How does a small protein grip a site made of strands and loops, where greasy side chains lie among arginines and backbone groups that need hydrogen-bond partners? That was the problem the endoribonuclease LACTB2 posed for a 64-residue minibinder. All structures and effects described here were computed predictions, and real binding may differ.

The target: MAAVLQRIERLSSRVVRVLGCNPGPMTLQGTNTYLVGTGSRVLYTPGHTDDHMALLLEEENALFSGDCILGEGTTVFEDLYDYMNSLKELLKIKADIIYPGHGPVIHNAEAKIQEYISHRNIREEQILSLLRDNFEKSFRVMELVKIIYKNTPEHLHKMAEHNISLHLRKLEKEGKIFSSMDPDKKWKANL

The starting binder: SKWELTPTISKDEDDGTFSVDLELKRIDGNEDDRLEMVKPEMRRSTLEQVQLYVSDLRQALEQM

This is the structural model for those sequences.
């Protein structure tokens, strides 16, 4: 169960968090707004400009991650290749703390970022192995979802479909798989 | 408070929800003392939720 957050909470000498009054499945207890006092900020725009920018408050070695990294829950991104590169760049900062866009403060920043990277790599290897083990078949994305997420409740399969699609586009960009239309979009391993 | 918060509240005509844009200014114009607001875009709220959020922000600014 997620920890109950206060509507207004001072997190440090420089930082006060104010919850948005918009709780829900995608926002948890509400979107975090941070009031940040005097200090040195470094803006990171991982990869190229996208929707996920991060700020480093140098005095606290604290990273404002937005929805790139959450205290709880799952992130959704438009391009997994760029997202993974962004996580790797954020990891190099060696921040101590993450102030996420939703959920509680993350006190083990490096471990959390490594966890996100590892989870994506494991999922991606599952997809690639499935396609390679069945190299003669072309798969629709939902077919992959039903195999890989067979033990996951069906109401989560639409989000799983989105995530698998991100992996497929990344793997295609890397030349490891390709797509075709017959009559719907299907995916198949190269080699 | 030494900070002035100016909200601009907008209604989404398609789904009837509200959003808010926020402008933060120092009342005396002193640029040496800085305060920044780091927030994701917040949408799909009721008017009451937006109003409470603005009220909470003003209360929090008293601490800054």

The starting model paired a binder strand with the target's Y34 and V36 and laid a helix across its I8, V18 and L35. Each mutant was made from the running best and compared with it.

Introducing A60→W was predicted to lower binding. On the binder's helix, alanine had only grazed target I8, V16, V18 and L35. Tryptophan pressed against I8 and V16, but binder R34 lost a backbone hydrogen bond to target T38, suggesting that the bulky ring disturbed the fit elsewhere.

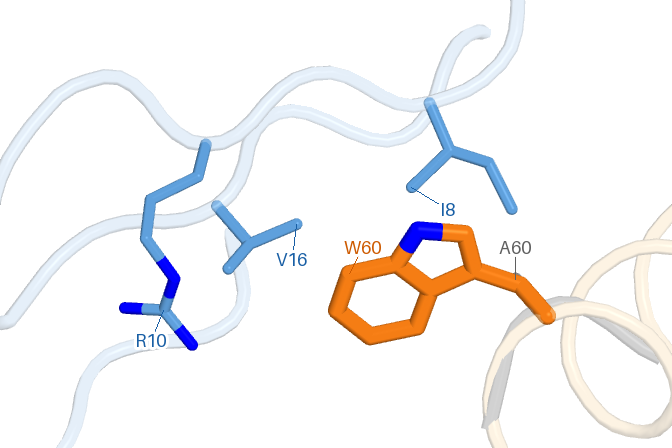
A60→W beside target I8, R10 and V16, with the old binder overlaid on the new pose, the old side chain gray, the new one orange and target residues blue. The close-ups each come from a single predicted structure, whose polar contacts are dashed; some don't hold up in repeat predictions, and the text doesn't count them.

Given R34→Y, L52→E, L57→N and Q59→L, modelled binding dropped. The binder sat differently: loop position 34 left target T38, helix positions 52 and 59 lost their partners, and position 57 traded target V18 for a hydrogen bond to H155. Making two leucines polar may have loosened the helix, though no substitution was isolated.

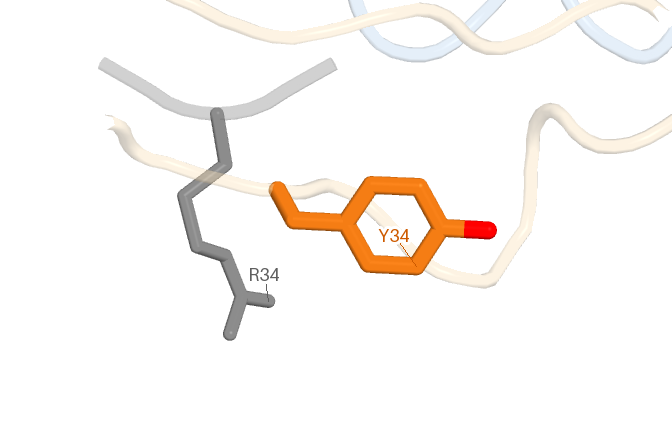
R34→Y, with the old binder overlaid on the new pose and no target residue near enough to draw.

For D33→L, R34→Q, M42→D and Q63→D together, the predicted effect on binding was strongly unfavorable. Binder R34 and Q63 had hydrogen-bonded to target T38 and R10, and M42 had rested against target G20 and N22. The mutant could not be placed reliably, leaving the cause unclear.

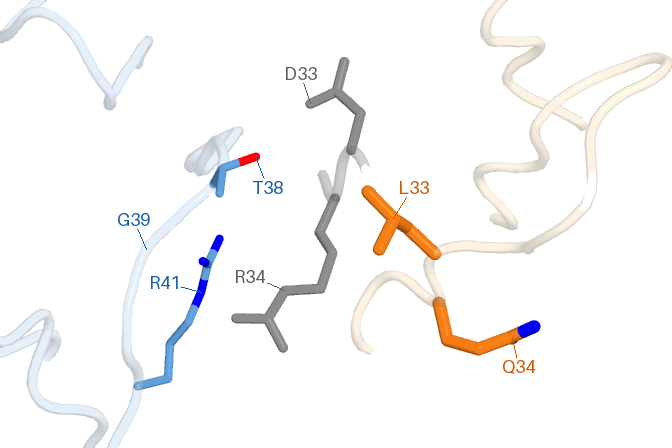
R34→Q and D33→L, overlaid on the earlier pose near target T38, G39 and R41.

L61→W, when placed in the running best, shifted predicted binding sharply downward. The helix leucine had nestled against target L35, whereas tryptophan hardly reached it, and the binder's own L35 lost that partner too. A broad, rigid ring apparently fitted this nonpolar spot poorly.

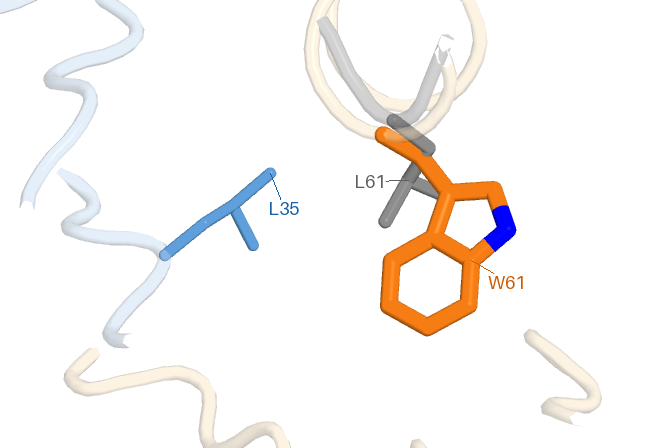
L61→W beside target L35.

Introducing K39→T raised predicted binding. Just past the binder's strand, lysine had leaned on target T33. Threonine kept that contact and added a hydrogen bond, plausibly because its short side chain held a hydroxyl close by. Binder R44 also gained a bond to the backbone of target G20. This mutant became the running best.

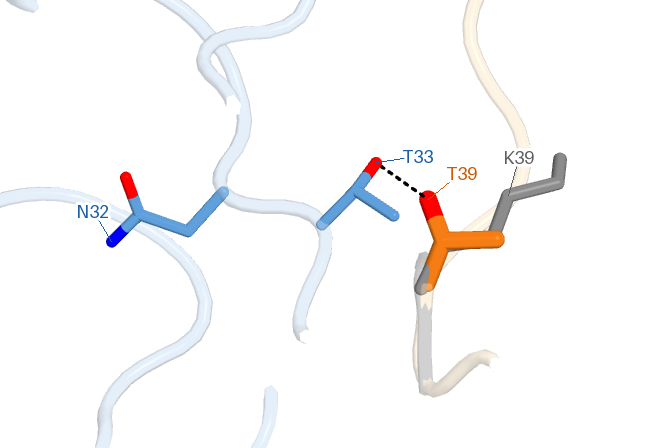
K39→T beside target N32 and T33.

With Q59→L, computed binding stayed about level. Glutamine and leucine both lay against target I8 from the helix, so a greasier side chain seemed to offer little. Q59 was retained.

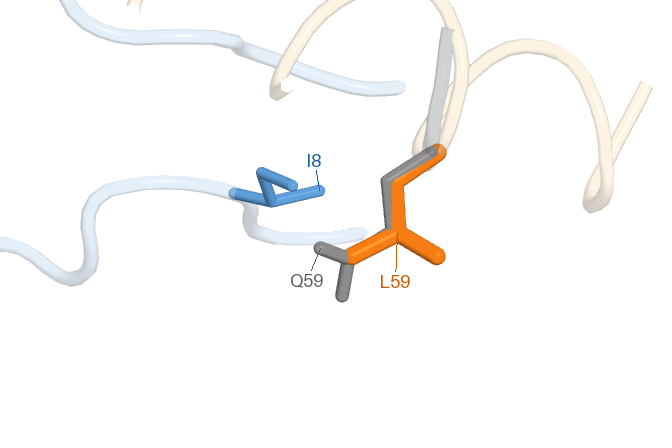
Q59→L beside target I8.

E36→S, V38→A, P40→R and L57→F were evaluated together, and the binding prediction was strongly unfavorable. On the binder's strand, E36 had formed a salt bridge with target R41 and V38 had touched target F64, while P40 and L57 had met target T31 and V18. Shortening the strand's side chains may have removed support, but no trustworthy arrangement emerged to confirm this.

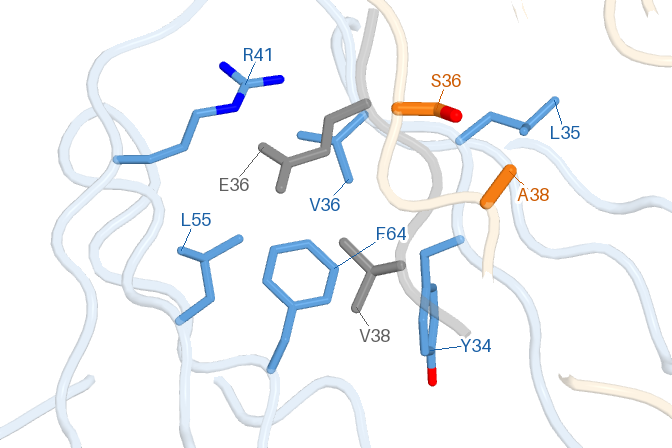
V38→A and E36→S, overlaid on the earlier pose near target Y34, V36, R41 and F64.

Placing L52→G, D56→N, L57→F and A60→V in the running best greatly weakened modelled binding. Along the helix, F57 and V60 gained nonpolar contacts, but position 52 let go of target R7 and position 56 exchanged its salt bridge to R7 for a hydrogen bond. Glycine also tends to destabilize helices, although the blame could not be apportioned.

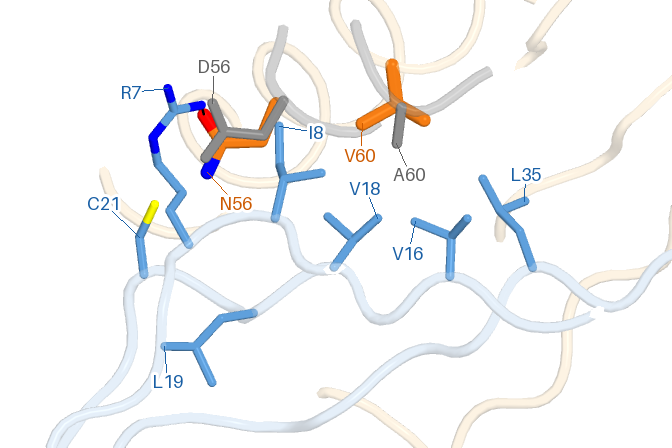
D56→N and A60→V near target R7, I8, V18 and L35.

Introducing R44→Y was predicted to leave binding about the same. In the binder's loop, tyrosine preserved the hydrogen bond to the backbone of target G20 and spread over G20, C21 and N22. Binder T39 lost its bond to target T33, perhaps cancelling the gain. R44 stayed.

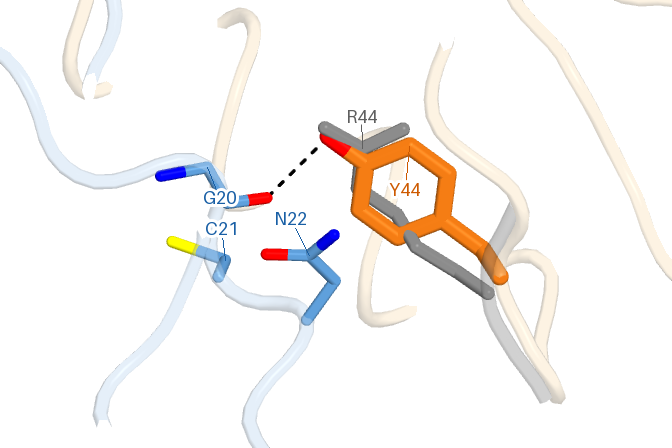
R44→Y beside target G20, C21 and N22.

Given L57→A, expected binding fell. Leucine had reached from the helix to target V18, which alanine only brushed, and the bond from binder T39 to target T33 disappeared. This lone substitution suggested that covering V18 took more than a methyl group.

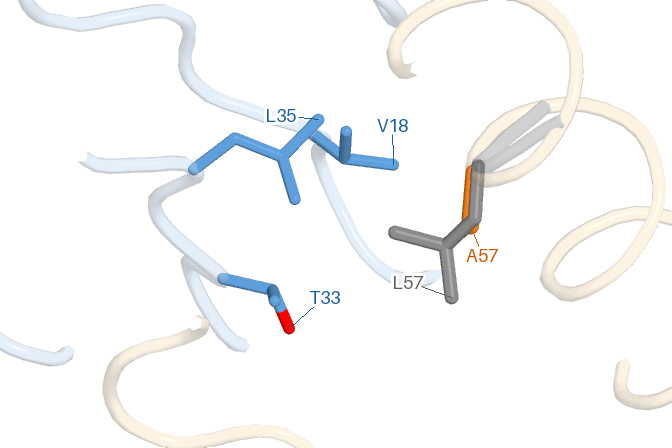
L57→A near target V18, T33 and L35.

For M42→P, R44→E, L57→I and L61→H, the computed verdict on binding was strongly unfavorable. In the loop, P42 lost target T31, while E44 bonded to the backbone of target C21 and N22. On the helix, I57 kept target V18, but H61 largely withdrew from target L35. That echoed the tryptophan at 61, without proving histidine responsible.

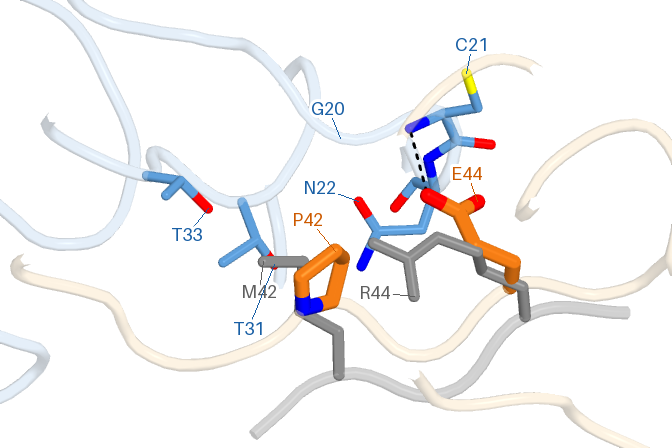
M42→P and R44→E near target G20, C21, N22 and T31.

D33→N, E36→L, L52→A and A60→Y, added to the running best, pushed predicted binding far lower. Binder L36 maintained the strand pairing but had no charge to offer target R41, and A52 fell short of target R7. Y60 met target I8, V16 and L35, and the binder shifted. Both the missing salt bridge and crowding under the helix could have contributed.

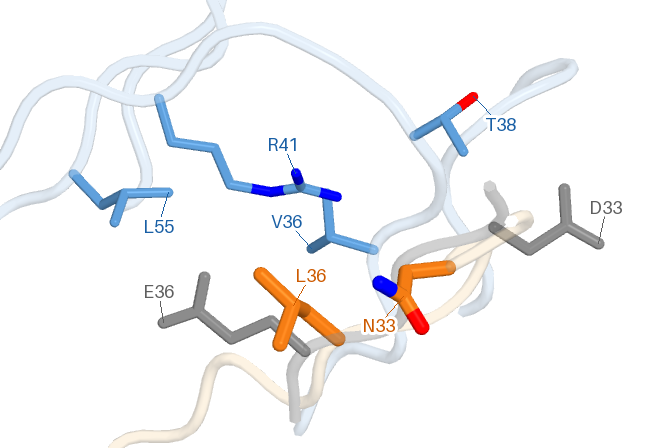
E36→L and D33→N near target V36, T38, R41 and L55.

Introducing L35→W, Q49→V, L57→N and M64→Q was expected to lower binding greatly. Binder L35, L57 and M64 had together covered target V16, V18, L35 and V36. Polar amides at 57 and 64 probably suited that oily surface badly, but the mutant's placement was too uncertain to reveal new contacts.

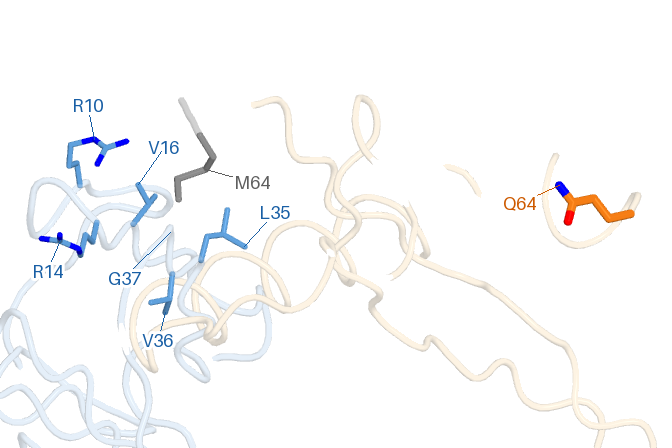
M64→Q, overlaid on the earlier pose near target R10, V16 and L35.

With M37→I, P40→E, D56→H and M64→F, modelled binding rose. At the binder's tip, phenylalanine took over methionine's contacts with target V16 and L35, possibly covering them better. Yet I37 on the strand made lighter contact than before, H56 lay against target R7 without the old salt bridge, and loop position 40 moved from target T31 to G66 and the like-charged D67. The contacts did not clearly explain the gain or single out a substitution. All four were carried forward.

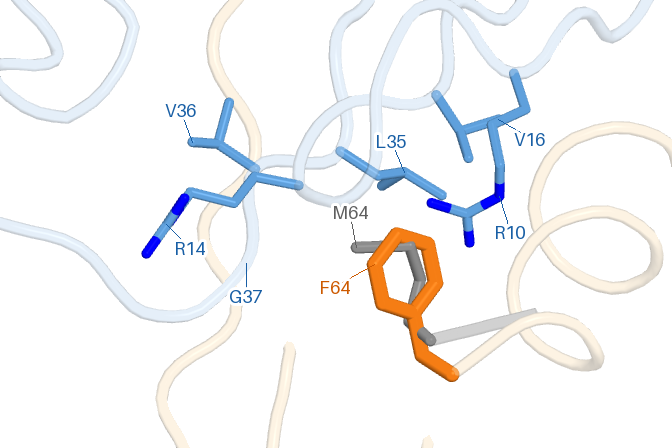
M64→F near target R10, V16, L35 and G37.

R34→T was evaluated, and its predicted effect on binding was neutral. Threonine removed a positive charge near target R41, along with the contact there, while this loop's backbone bonds to target T38 survived. The backbone seemed to matter more than the charge, and R34 remained.

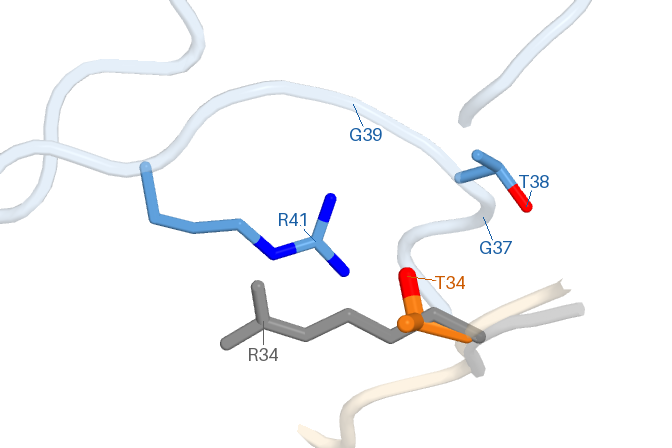
R34→T beside target G37, T38, G39 and R41.

E31→P, when placed in the running best, left computed binding roughly where it was. Neither residue at this loop position made lasting contact with the target, and the substitution was not kept.

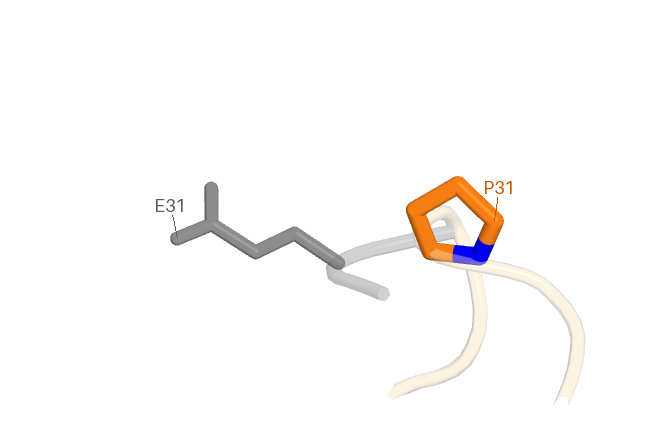
E31→P, with no target residue near enough to draw.

The overall best design carried M37→I, K39→T, P40→E, D56→H and M64→F. It was predicted to bind far better than the starting binder, with a confidently modelled interface.

Its sequence: SKWELTPTISKDEDDGTFSVDLELKRIDGNEDDRLEIVTEEMRRSTLEQVQLYVSHLRQALEQF

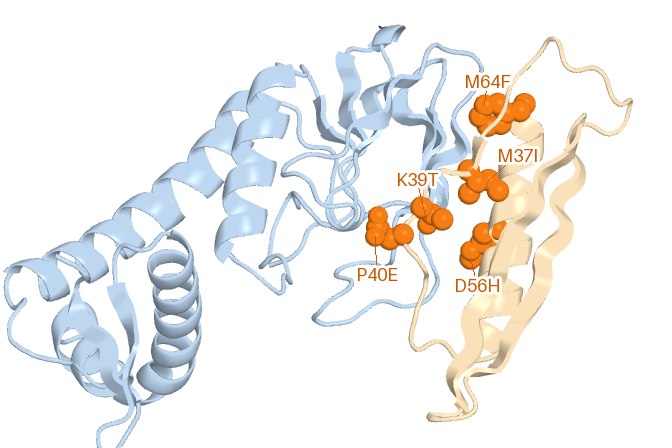
The final complex, with the target pale blue, the binder pale orange and side chains that differ from the start as orange spheres.

The predictions favored a binder that joined backbone pairing to well-sized nonpolar side chains. Binder positions 34, 36 and 38 bonded to the backbone of target T38, V36 and Y34, with acidic E36 facing target R41 and nonpolar V38 meeting target F64. A small hydroxyl-bearing residue at 39 suited target T33, which binder Y53 also hydrogen-bonded, while M42 and L52 covered the target's G20–N22 loop.

Along the helix, the models preferred leucine at 57 for target V18, leucine at 61 for target L35 and a small residue at 60, followed by a large hydrophobe at 64. Positions 31, 34, 44 and 59 tolerated the single substitutions tried. The clearest things to avoid were tryptophan at 60 or 61 and trimming 57 to alanine. Less certainly, because they came only in combinations, the predictions also disfavored losing the acid at 36 or the leucine at 52, and putting polar amides at 57 or 64.